User: Here is a nanobody designed against the molybdopterin synthase sulfur carrier subunit from Endopterygota. How does it sit?

Target: MECQVRVLLFAKAREIAGVADDLVEIPRRIHPGELIEIIVQKYRLEDIKDNFILAVNQEFVGGSEALELKDNDEIAVIPPLSGGIYS

Starting nanobody: QVQLVESGGGMVQPGGSLRLSCAASGFTFSNYYMSWVRRAPGKGPEWVSVIARNKDSASYADSVEGRFTISRDNAKNTLYLQMNSLKPEDTALYYCARLGGGADEDPEDYWGQGTQVTVSS

Here is the predicted structure of the unmutated complex.
């Protein structure tokens, strides 16, 4: 069964995807690797996929155990920082 | 305007500890994921750690996990990095970074000027 989640795209992921956030249908029970593959395919992030940090409702995903998602959950996609300093 | 000012760097022996601070101003600190990034001599930037907006969760690079602790005090607009069991390879300029949020139209992250950490015997 699927649910609708809000995917937040940061930094290089936002630049490649062209959007800062999106609503996406995702299986309610999913392993982090499978979740990453769905996001990579949808937003064309193959070139940076090995560098993502994921958070679900502001809680970083630290292992490979299946996630239990619900409607309106927030998924943050955070690639490592690069580039110059601005102010 | 957004400002991030790092402090607390210095010279320490291997095995020592330092606590870095980052004073943030010019934005609503509690609305942003915050990060530490470091740049070793002759190398590009390396992500060190990231902390969620509400300070309940953090993630670390494999090279520092178990030795470094990121924290934040949203009432003081301050980000911290506690660095324990320091190694020579931790020598770097350490930057505080604010990650651009989902609704933020600015595509760029912001960094401070950095604080130098030097680990040598």

Model: All structures and binding outcomes here are computed, not measured. Numbering is sequential along each chain, with no antibody scheme.

The binder's CDR1 residue Y33 lies against the target's F10, F60 and I78. CDR2 runs along target Q58 to F60, and its R53 forms a salt bridge with target E74. CDR3 reaches target R14, while framework residues meet the target's C-terminal tail.

User: What does Y33Q do in the first round?

Model: Predicted binding is sharply reduced. Tyrosine rests on a hydrophobic patch, and with glutamine no reliable bound arrangement emerges. A smaller, polar side chain probably covers that surface poorly.

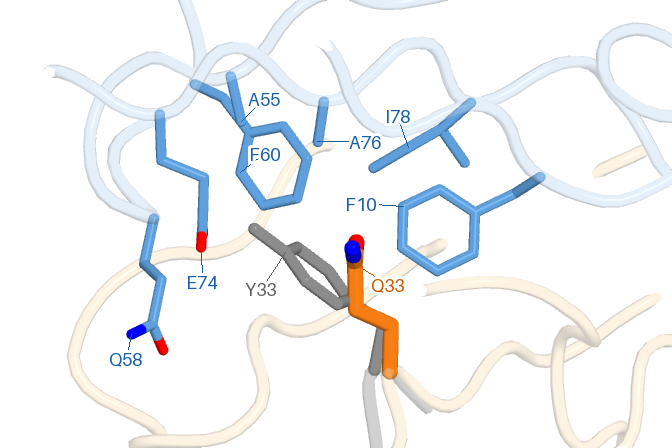
Y33Q near target F10, F60 and I78, with the old side chain gray, the new one orange and target residues blue. The close-ups each come from a single predicted structure, whose polar contacts are dashed; the text counts only contacts that most of the models share.

User: And Y33I/S57Y?

Model: Predicted affinity is far lower than for the starting design. In CDR2, S57 originally touches target E59 and hydrogen-bonds to the backbone of F60. The variant cannot be placed with confidence, so either the lost ring at 33 or the added bulk at 57 could be responsible.

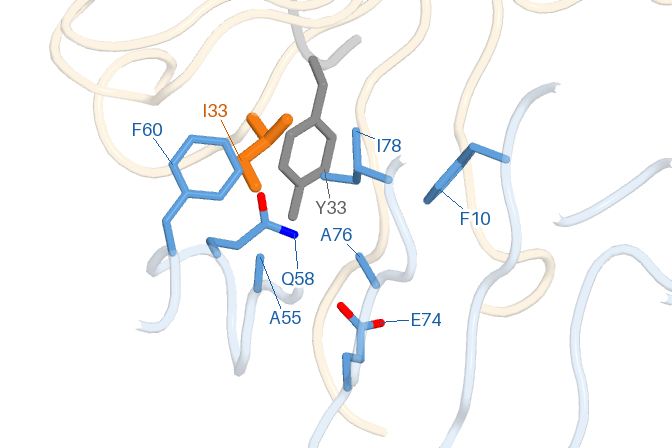
Y33I near target F10, F60 and I78.

User: What about V50F in CDR2?

Model: Predicted binding is essentially unchanged. Phenylalanine keeps valine's contacts with target I53 and F60 and adds I78, while the binder's W111 loses some contact with the tail. A larger hydrophobic residue seems tolerated, but the starting design remains the current lead.

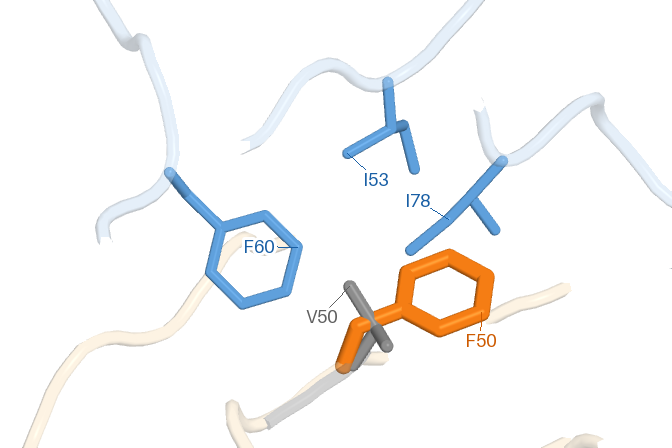
V50F beside target I53, F60 and I78.

User: How does N54Y/P107D fare?

Model: Predicted affinity stays about level, so neither is kept. In CDR2, Y54 rests against target Q58 in place of a backbone hydrogen bond. In CDR3, D107 retains the backbone bond to target R14 and leans on that residue, but forms no salt bridge despite its opposite charge.

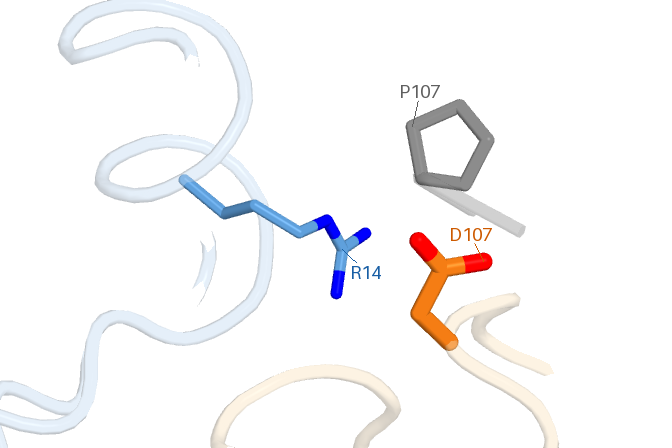
P107D beside target R14, with the old binder laid onto the new pose.

User: What happens with A52P?

Model: Predicted binding is improved, making this the current lead. Alanine at this CDR2 position touches target Q58, whereas proline reaches F60 too. The binder's N54 gains another hydrogen bond to Q58, and its Y33 reaches target A76, though some other contacts drop away. Proline may both fill space and hold the loop in a suitable shape.

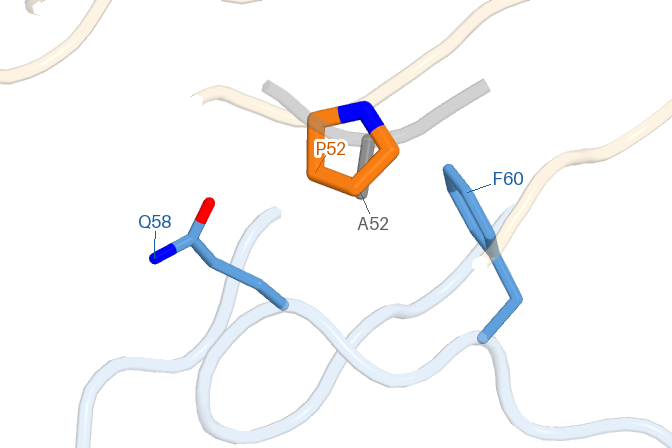
A52P beside target Q58 and F60.

User: With P52 in place, what does R53K do?

Model: It lowers predicted affinity. Lysine preserves the contacts with target Q58 but loses the salt bridge to E74. Positive charge alone seems insufficient, perhaps because the bridge needs arginine's reach and broad guanidinium group.

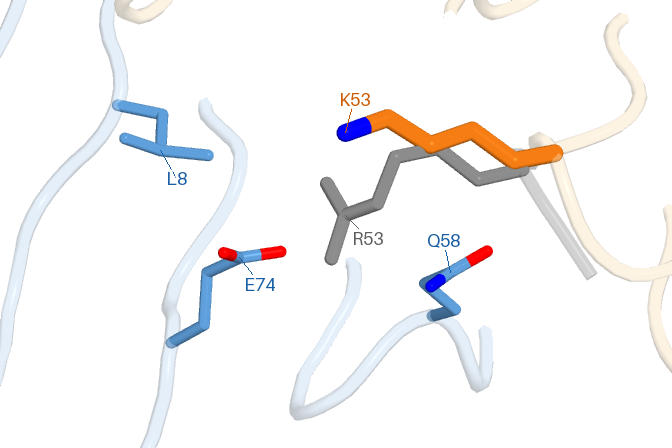
R53K with target L8, Q58 and E74.

User: And V50I/P52M?

Model: Predicted binding is greatly reduced. Both original residues touch target F60, and the variant has no dependable pose. Two larger side chains may crowd that ring. Since position 50 accepts phenylalanine in an earlier round, losing the proline is the likelier cause, though this pair cannot establish it.

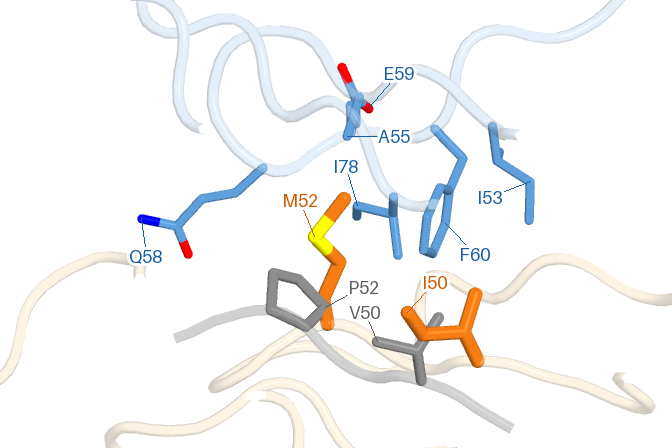
V50I/P52M near target I53, Q58 and F60.

User: What comes of S35W/D109W?

Model: Predicted affinity is much lower. In the current lead, S35 in CDR1 has no stable target contact, while D109 in CDR3 forms a salt bridge with target R14. The substitutions remove that charge and introduce two bulky rings, but the resulting complex is too uncertain to show what matters most.

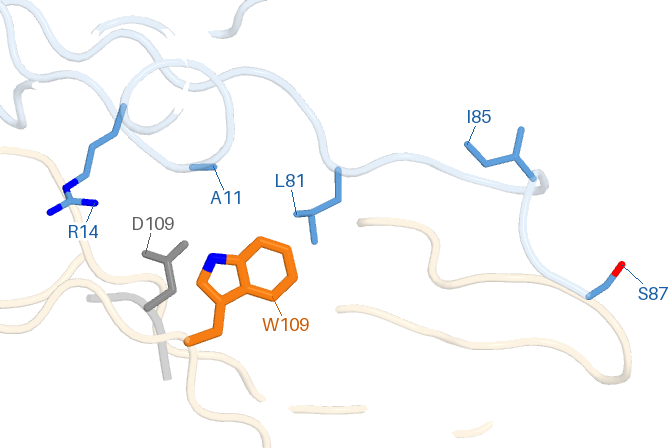
D109W near target A11, R14 and L81.

User: How about N54Y/S57Q?

Model: This round leaves predicted binding strongly reduced. Y54 keeps the backbone hydrogen bond to target Q58 but loses the one from asparagine's side chain. Q57 still bonds to the backbone of target F60 and adds contact with E59. The lost bond, which appears with A52P, might explain why N54Y is tolerated earlier, but its partner substitution also differs.

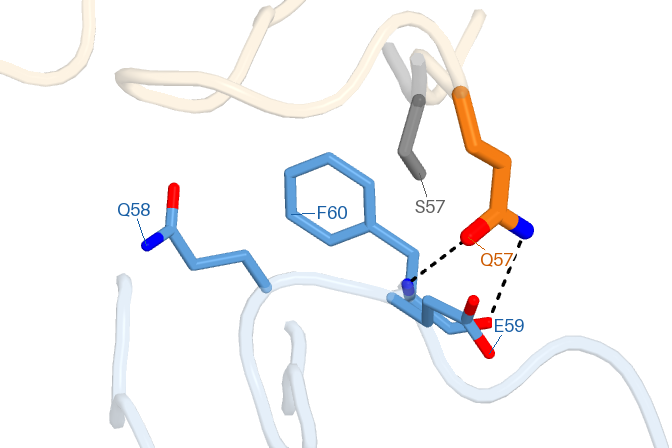
S57Q beside target Q58, E59 and F60.

User: What does G100L/G102H do in CDR3?

Model: Predicted affinity is far lower. Where G100 only grazes the target, leucine contacts its L8, F10, A76 and I78. However, H102 loses glycine's backbone hydrogen bonds to target R6 and A20, and the binder's Y33 loses target F10. Leucine may compete with Y33 for the same patch, or the loop may need glycine's flexibility.

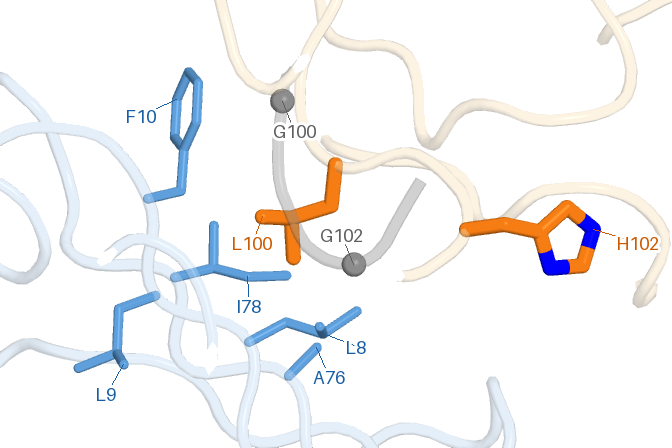
G100L/G102H near target L8, F10, A76 and I78, with the old binder laid onto the new pose.

User: And Y33F/G101N?

Model: Predicted binding is reduced. Lacking tyrosine's hydroxyl, F33 retains target F10, A76 and I78 but loses Q58 and F60. N101 in CDR3, like glycine before it, only brushes the target. The shorter reach at 33 is a plausible cause, though the two substitutions are not separated.

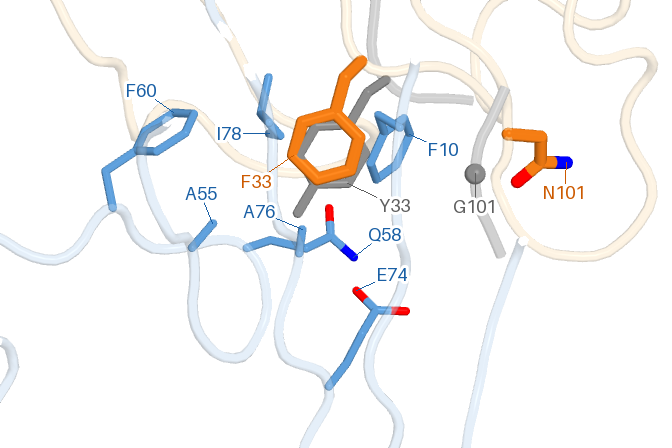
Y33F/G101N with target F10, Q58, F60, A76 and I78.

User: What about D56G/P107Y?

Model: Predicted affinity comes out lower. D56 in CDR2 has no lasting target contact, and glycine hardly reaches target Q58 and E59. Y107 keeps the backbone bond to target R14 and adds packing there. Elsewhere, the binder's N54 loses a hydrogen bond to Q58 and its S57 loses packing against target F60, suggesting that glycine loosens CDR2.

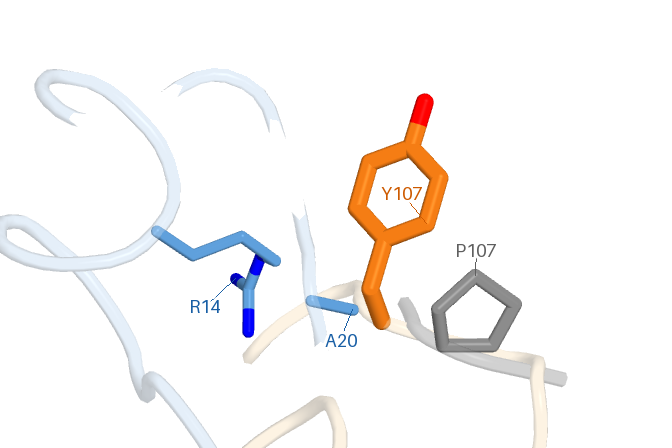
P107Y near target R14 and A20.

User: How does Y33W/G101P fare?

Model: Predicted binding is improved, and both substitutions join A52P in the current lead. W33 keeps all of tyrosine's partners and adds target A55. P101 settles against target L8, F10 and A20, which glycine only skims. The binder's S57 shifts its hydrogen bond from the backbone of target F60 to that of Q58, and its G102 loses the bond to target R6. Fuller hydrophobic coverage probably helps, but neither substitution can be credited alone.

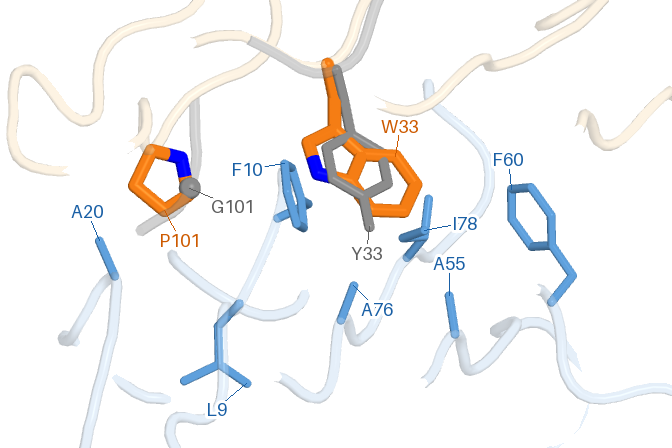
Y33W/G101P with target F10, A20, A55, F60 and I78.

User: From there, what does P101M do?

Model: Predicted affinity is much lower. Methionine loses target L8 and F10 and only grazes A20. A long, flexible side chain apparently cannot replace proline's compact ring, despite being hydrophobic.

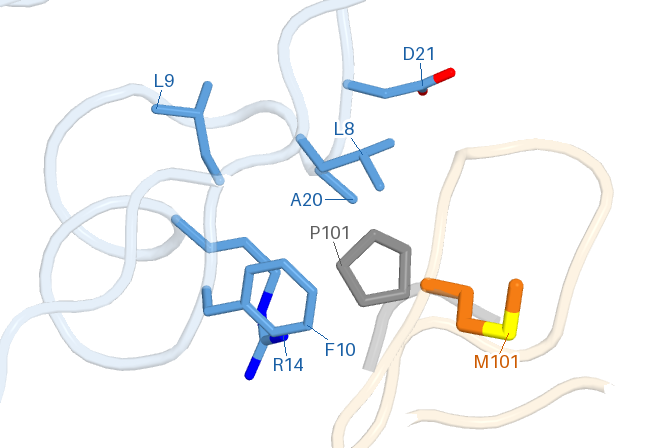
P101M near target L8, F10 and A20.

User: And V50E?

Model: Predicted binding is heavily reduced. Valine's contact with target F60 disappears, glutamate scarcely reaches I78, and the binder's W47 loses target I53. Burying a charge among these nonpolar residues is probably costly, consistent with phenylalanine being tolerated here.

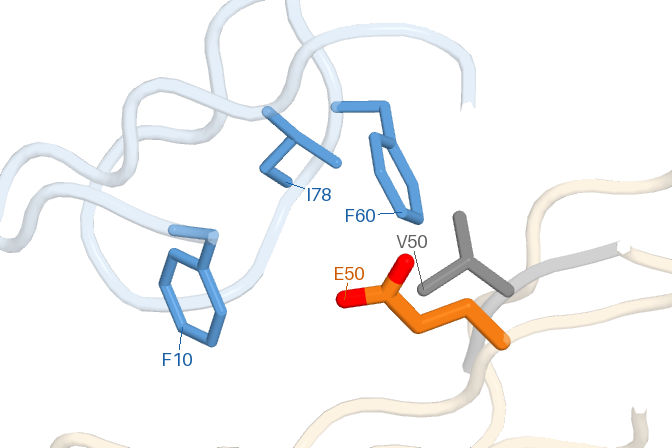
V50E near target F10, F60 and I78.

User: What happens with K55I in CDR2?

Model: Predicted binding is about the same, so the current lead stands. Lysine lies against target Q58, and isoleucine touches both Q58 and E59. The positive charge here appears dispensable.

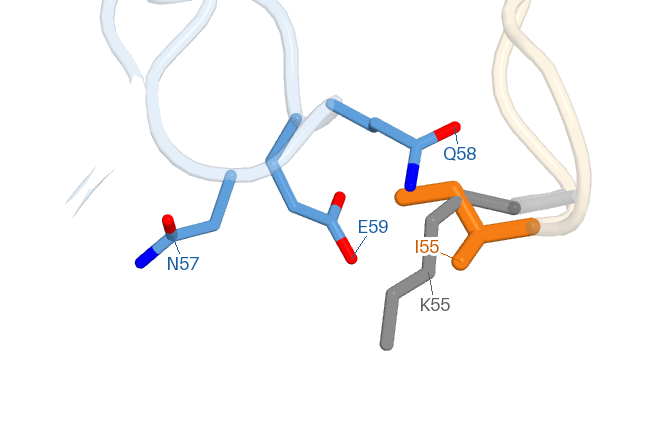
K55I beside target N57, Q58 and E59.

User: What about P101V?

Model: It gives far lower predicted affinity. Valine keeps target L8 and F10 but loses A20. That modest contact change hardly explains so large a drop, so proline's restraint on the backbone may matter as well.

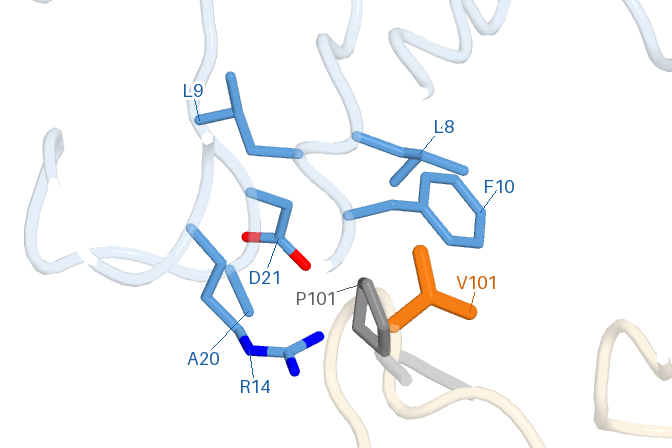
P101V near target L8, F10 and A20.

User: Which design is best overall?

Model: The nanobody carrying Y33W/A52P/G101P, whose predicted affinity is far higher than that of the starting design.

Final sequence: QVQLVESGGGMVQPGGSLRLSCAASGFTFSNYWMSWVRRAPGKGPEWVSVIPRNKDSASYADSVEGRFTISRDNAKNTLYLQMNSLKPEDTALYYCARLGPGADEDPEDYWGQGTQVTVSS

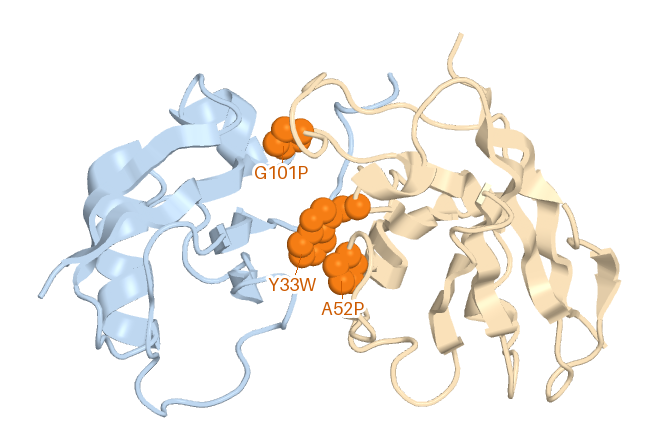
The whole final complex, with the target pale blue, the binder pale orange and the side chains of Y33W/A52P/G101P as orange spheres.

User: What does this target want from a binder?

Model: The predictions favor a large aromatic residue at binder position 33, covering the target's F10, F60, A76 and I78. Tryptophan does best when paired with proline at 101, which meets target L8, F10 and A20. In CDR2, they favor a hydrophobic residue at 50 and proline at 52, both against target F60.

Polar contacts surround this core: the binder's R53 pairs with target E74, its N54 hydrogen-bonds to target Q58, and its D109 and CDR3 backbone hold target R14. Framework V37, W47 and W111 meet the target's tail, while binder position 55 accepts either lysine or isoleucine.

The predictions argue against a smaller polar residue at 33, a negative charge at 50, lysine at 53, and methionine or valine at 101. Paired substitutions also suggest caution about adding bulk at 35 and 109, at 54 and 57, or at glycines 100 and 102. Extra contacts alone do not ensure higher predicted affinity, especially when existing hydrogen bonds are lost.